Interviewer: The target is lipoate--protein ligase from Candidatus Bathyarchaeota archaeon.

Target sequence: MKIRALDLLKGGKKLGRAVYKVKGGKLIKVQLTSEDKKIKSIKIMGDFFLHPEEVIDDIEQTLEGHLLDEQELSRLIREVLASKKAVSLGVSPEDFARCIMMAGEKNE

Starting minibinder: MKYRKITAEELLKILKELAEKGEGEIELPAYLDKDVKVYLRIIVDEDGIRVYVYSDRGGLPLVVRSDKDEEFLESLSKSIIEVIEYIIKQQ

A model of the two together, with the target as the first chain:
């Protein structure tokens, strides 16, 4: 497992970025902005596959406004995947949450 | 009908060429046999690369949103092969 965190802090709002290599070789990249330990915006990329197409946007939108809390983020992601009956190949809700926490690391 | 199975090496070359252009959209057969056909639709723009993997046997596409950085292109090429194999196995 390979862990990378690139983090930029600018003027009161916080920018975070991480790349997380999951067991089995998949990559997740997260870019987020946060304020008061809450996610303001988030973009998730990688080499994992999802269905239906809109699920990644649904995840991103659901996470906006939530605290950077690994267990809560994992729960929210799991709920989105379940509600959409989504297929996620190569990564788990816990994998997403871990990368998100890495991206927000300097916000603690 | 002609058998076809795209390799990770072929995919990486295609992905690099599209990433260098910075924008584009292509569709190509990735796997063809008598029972199943799998296609890729690859879209590149300023935000990154999207790949849709779908089959003529039904089902909705599996979709990835990837970065254009070389590390991601290498990983993506292998992941596409894995997804193609997953789809074939489900058929």
């Amino acid at each position: 497992m390979k862990i990378r965190a690139l983090d930029l802090l600018k003027g009161g709002k916080k920018l975070g970025r991480a790349v997380y290599k999951v067991k089995g070789g998949k990559l997740i990249k997260v870019q987020l902005t946060s304020e008061d330990k809450k996610i303001k915006s988030i973009k998730i990329m990688g080499d994992f596959f999802l269905h239906p197409e809109e699920v990644i946007d649904d995840i991103e939108q659901t996470l906006e406004g939530h605290l950077l809390d690994e267990q809560e983020l994992s729960r929210l992601i799991r709920e989105v995947l379940a509600s959409k009956k989504a297929v996620s190949l190569g990564v788990s809700p816990e994998d997403f949450a871990r990368c998100i926490m890495m991206a927000g690391e300097k916000n603690e | 009908m002609k058998y076809r199975k795209i390799t990770a090496e072929e995919l990486l070359k295609i992905l690099k060429e599209l990433a260098e252009k910075g924008e584009g959209e292509i569709e190509l057969p990735a796997y063809l046999d008598k029972d199943v056909k799998v296609y890729l639709r690859i879209i590149v723009d300023e935000d990154g690369i999207r790949v849709y993997v779908y089959s003529d046997r039904g089902g909705l596409p599996l979709v990835v949103r990837s970065d254009k950085d070389e590390e991601f292109l290498e990983s993506l090429s292998k992941s596409i092969i894995e997804v193609i194999e997953y789809i074939i196995k489900q058929q």

All structures and binding effects here are computed predictions, not experimental measurements.

Does the binder mutation L62A compromise recognition of the target?

Designer: Yes, predicted recognition suffers. On the binder's fourth strand, leucine rests against the target's F49, V87 and L89. Alanine reaches only F49, probably leaving this hydrophobic patch less well covered. Leucine stays.

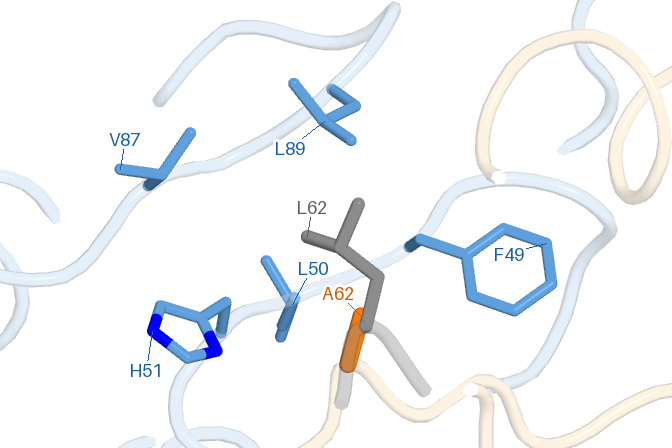
L62A near target F49, L50, H51, V87 and L89, with the old side chain gray, the new one orange and target residues blue. Throughout, dashed lines are the polar contacts of just the one model drawn; the discussion ignores those that don't recur across predictions.

Interviewer: How does P61S alter the interaction?

Designer: The modelled interaction is about the same. This loop residue hydrogen-bonds to target H51 through its backbone, which serine can also do. Binder Y52 loses its hydrogen bond to target E53 without evident cost. The working design keeps proline.

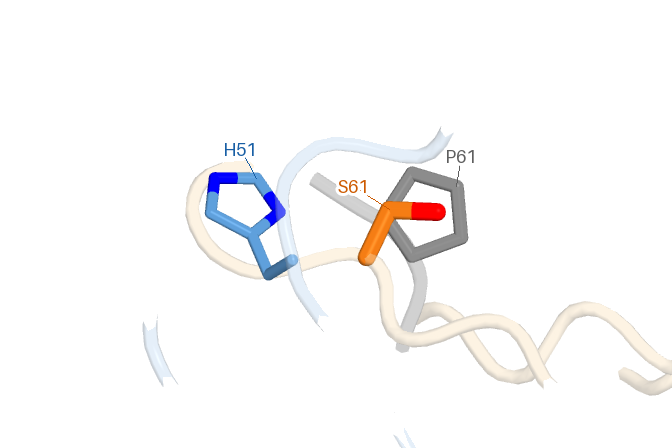
P61S beside target H51.

Interviewer: Is the effect of V63T on affinity positive, negative or null?

Designer: Positive, as predicted. Threonine preserves this fourth-strand position's backbone pairing with target L50 and its contact with target E53. It resembles valine in shape, but its hydroxyl adds a hydrogen bond to the L50 backbone, the likely source of the gain. This mutant becomes the working design.

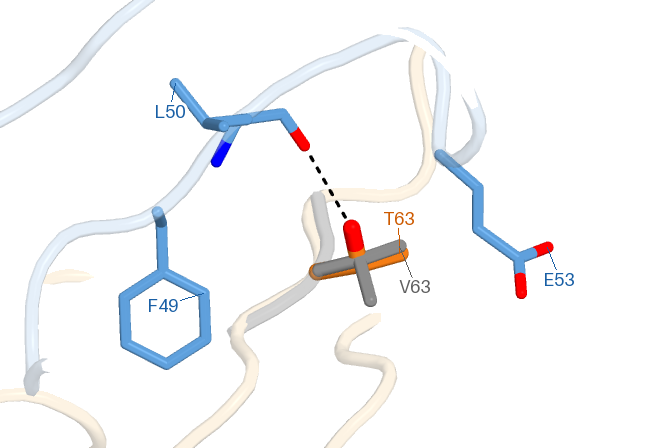
V63T with target F49, L50 and E53.

Interviewer: Is R65Y favourable for binding?

Designer: No, it is predicted to be unfavourable. From the fourth strand, arginine forms salt bridges with target D57 and E60, touches I56 and hydrogen-bonds to the I44 backbone. Tyrosine keeps the backbone pairing with target G46 but lies against K43 and M45, apparently a poor exchange. Arginine stays.

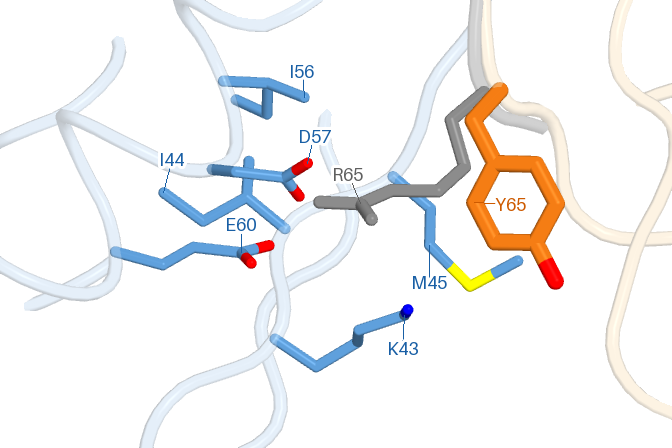
R65Y among target K43, I44, M45, I56, D57 and E60.

Interviewer: Does R65Q compromise recognition?

Designer: Yes, computed recognition is weaker, and the mutant is dropped. Only the backbone bond to target G46 survives. Glutamine is polar but shorter and uncharged, so it cannot replace arginine's salt bridges.

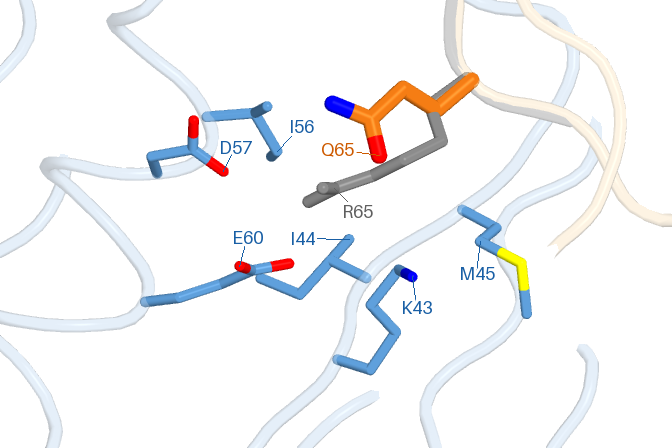
R65Q among target K43, I44, M45, I56, D57 and E60.

Interviewer: What does L60E do to the interaction?

Designer: It leaves the predicted interaction essentially unaltered. Both side chains lean on target H51 from a binder loop, suggesting that this contact does not require a hydrophobic residue. The working design retains leucine.

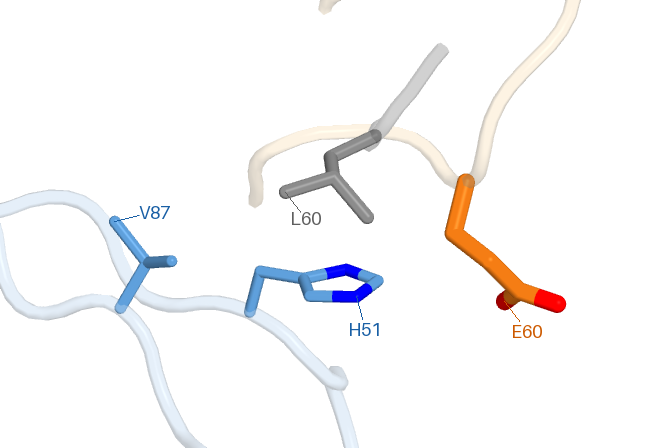
L60E near target H51 and V87.

Interviewer: Is F72K positive, negative or null for affinity?

Designer: Strongly negative in the prediction. Phenylalanine, on the binder's second helix, nestles among target V19, L27, K29 and G46. The lysine mutant cannot be placed reliably on the target, so its contacts are unknown. Putting a positive charge into a largely nonpolar site beside K29 is plausibly costly. Phenylalanine stays.

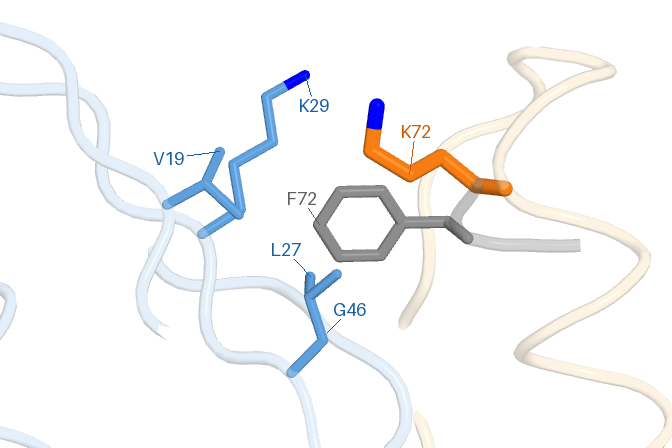
F72K with target V19, L27, K29 and G46.

Interviewer: Could you say whether T63L favours binding?

Designer: It is predicted to be very unfavourable, so threonine stays. Leucine keeps the backbone pairing with target L50 and contact with E53, but loses the hydroxyl's hydrogen bond. Binder Y52 also loses its bond to target E53, and binder L76 its contact with target F49, although binder D69 gains a salt bridge to target K29. The larger side chain may unsettle the fit.

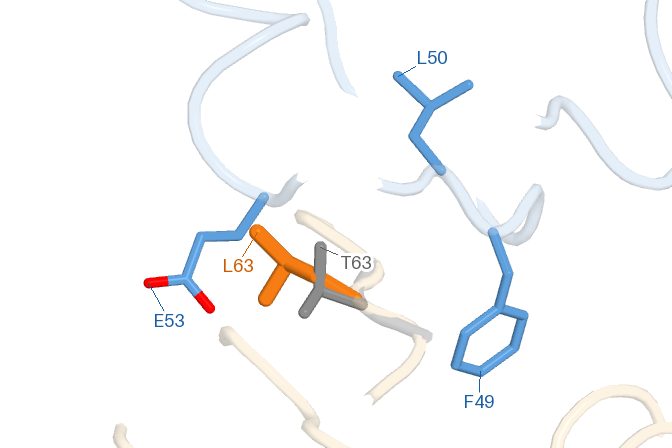
T63L with target F49, L50 and E53.

Interviewer: Does F72Y compromise recognition?

Designer: No, modelled recognition is about the same. Tyrosine still meets target L27 and K29, though no longer V19 or G46. Binder E71 and S75 lose contact with target L27, and binder L76 with target D47. Keeping an aromatic ring may be what makes those losses tolerable. The working design keeps phenylalanine.

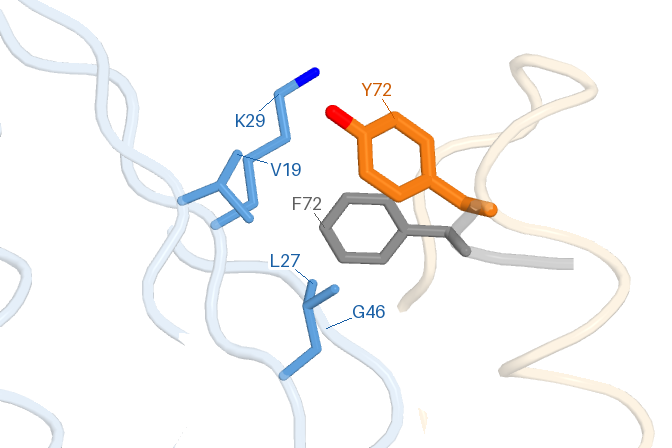
F72Y with target V19, L27, K29 and G46.

Interviewer: How does R65P alter the interaction?

Designer: The predicted interaction is diminished. Proline retains a backbone bond with target G46 and touches F48 and I56, but loses the I44 bond and both salt bridges. Binder D69 gains a bridge to target K29, while binder L76 leaves target F49. Like tyrosine and glutamine, proline probably suffers for lacking the positive charge. Arginine remains.

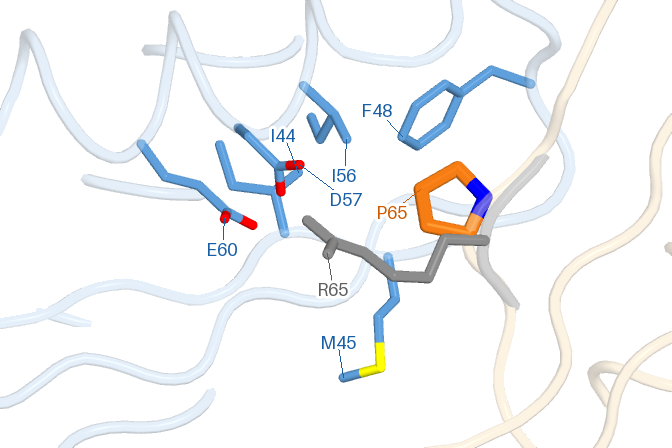
R65P among target I44, M45, F48, I56, D57 and E60.

Interviewer: Is the effect of P61E positive, negative or null?

Designer: Positive for computed affinity. The backbone bond to target H51 persists, and neighbouring binder L62 gains contact with target L50. Glutamate sits near the like-charged target E53, however, and serine removes proline without any benefit, so the contacts do not fully explain the gain. P61E joins V63T in the working design.

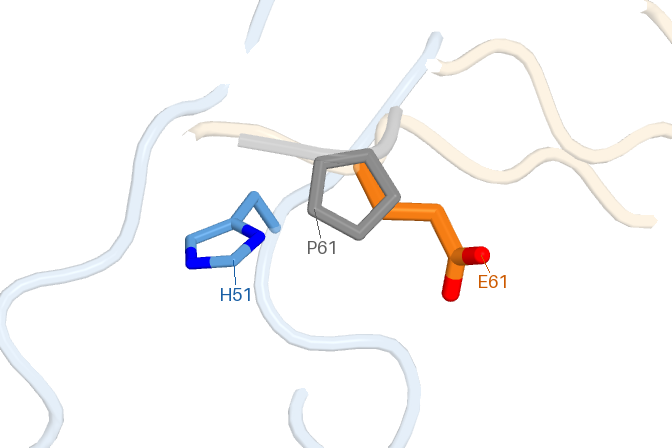
P61E beside target H51.

Interviewer: Is L28V a favourable change?

Designer: It is predicted to be neutral. Neither residue makes lasting contact with the target from this position on the binder's first strand. Leucine stays.

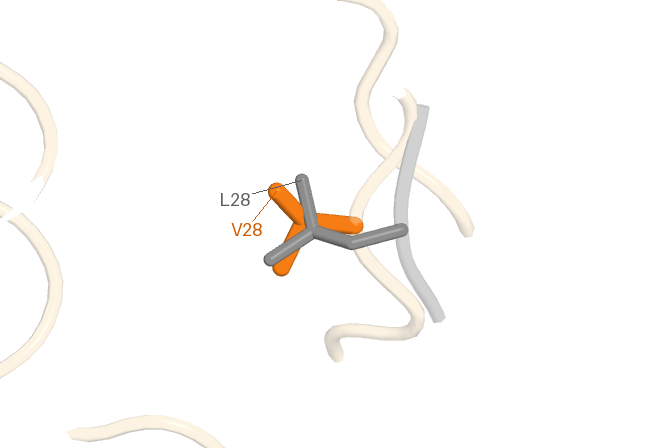
L28V, with no target residue near enough to draw.

Interviewer: Does E82V compromise recognition?

Designer: Yes, recognition is expected to weaken. Glutamate on the second helix forms a salt bridge with target K26, whereas the short, uncharged valine finds no consistent partner on the target. Losing that charge pair is the likely cost, and glutamate stays.

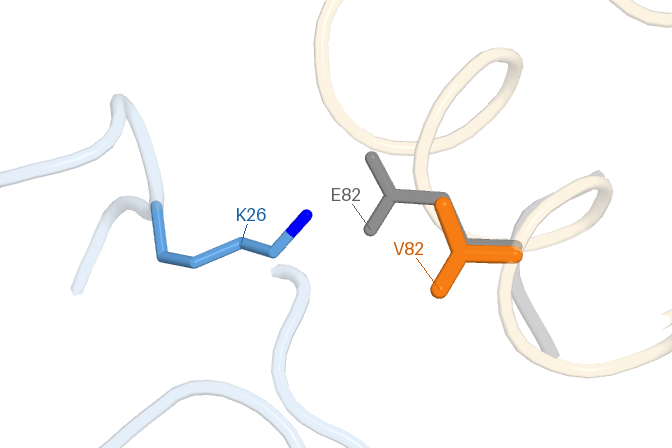
E82V beside target K26.

Interviewer: How does D67N change the interaction?

Designer: The computed interaction is much the same. The loop aspartate touches target K29 and M45 and forms a salt bridge with K29, while asparagine only grazes them. Binder D69 takes up a bridge to K29 and binder V51 meets target F49, which may compensate. The mutation is not carried forward.

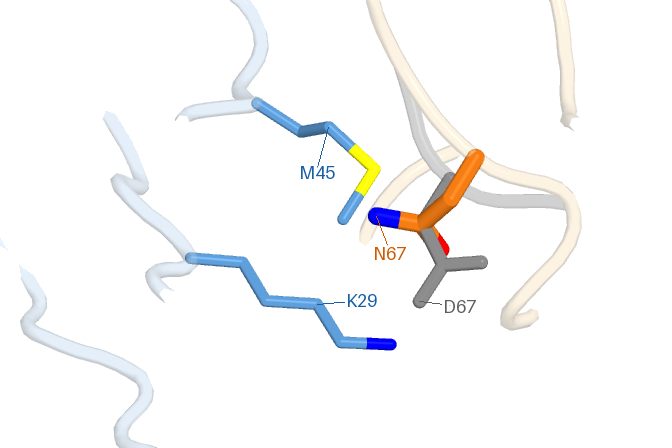
D67N near target K29 and M45.

Interviewer: Is V64A positive, negative or null for affinity?

Designer: Positive, by prediction. Valine on the fourth strand touches target D47, F48 and F49, and alanine only F49. Yet binder V51 now reaches F49, and binder S75 hydrogen-bonds to the backbone of target G25. A smaller side chain may let its surroundings settle closer. V64A enters the working design.

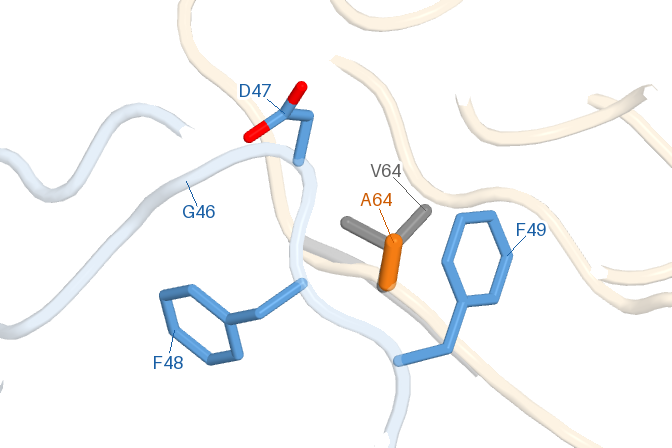
V64A with target G46, D47, F48 and F49.

Interviewer: Does S55A favour binding?

Designer: It is neutral for predicted binding. This third-strand position has no persistent target contact with or without its hydroxyl. Serine stays.

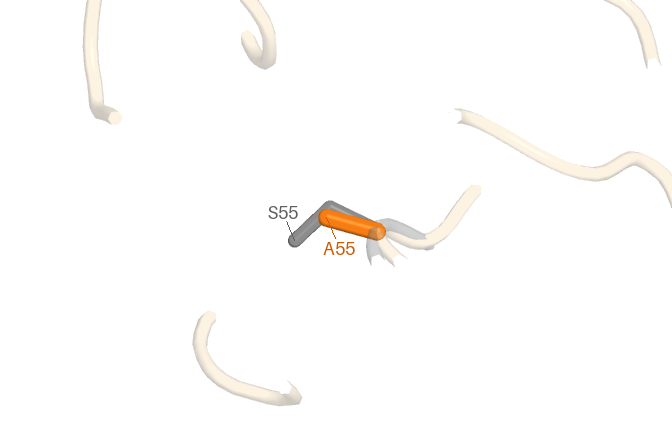
S55A, with no target residue close enough to show.

Interviewer: Does V83F compromise recognition?

Designer: Yes, predicted recognition is severely compromised. Valine on the second helix sits against target F49. The mutant has no dependable bound arrangement to inspect, but the much larger ring may overcrowd that spot. Valine stays.

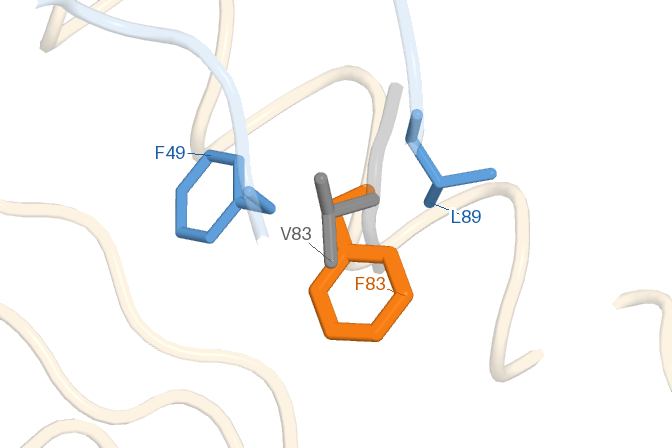
V83F near target F49 and L89.

Interviewer: Which design is best overall?

Designer: The one carrying P61E, V63T and V64A, which is predicted to bind far better than the start.

Final sequence: MKYRKITAEELLKILKELAEKGEGEIELPAYLDKDVKVYLRIIVDEDGIRVYVYSDRGGLELTARSDKDEEFLESLSKSIIEVIEYIIKQQ

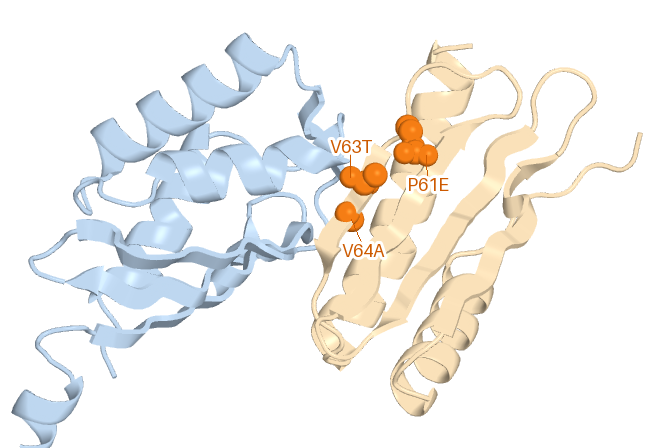
The final complex, with the target pale blue, the binder pale orange and side chains that differ from the start as orange spheres.

Interviewer: What does this target want from a binder?

Designer: The predictions favour a strand that pairs with the backbone of target G46 and L50, alongside a helix that helps cover target F49. On the binder strand, they prefer leucine's hydrophobic reach at 62, threonine's hydroxyl at 63, a small alanine at 64, and arginine at 65 facing target D57 and E60. Glutamate is preferred at loop position 61, for unclear reasons. On the helix, they favour an aromatic ring at 72, a compact hydrophobic residue at 83, and an acid at 82 opposite target K26.

They argue against trimming binder L62, removing the charges at 65 or 82, and especially placing lysine at 72, leucine at 63 or phenylalanine at 83.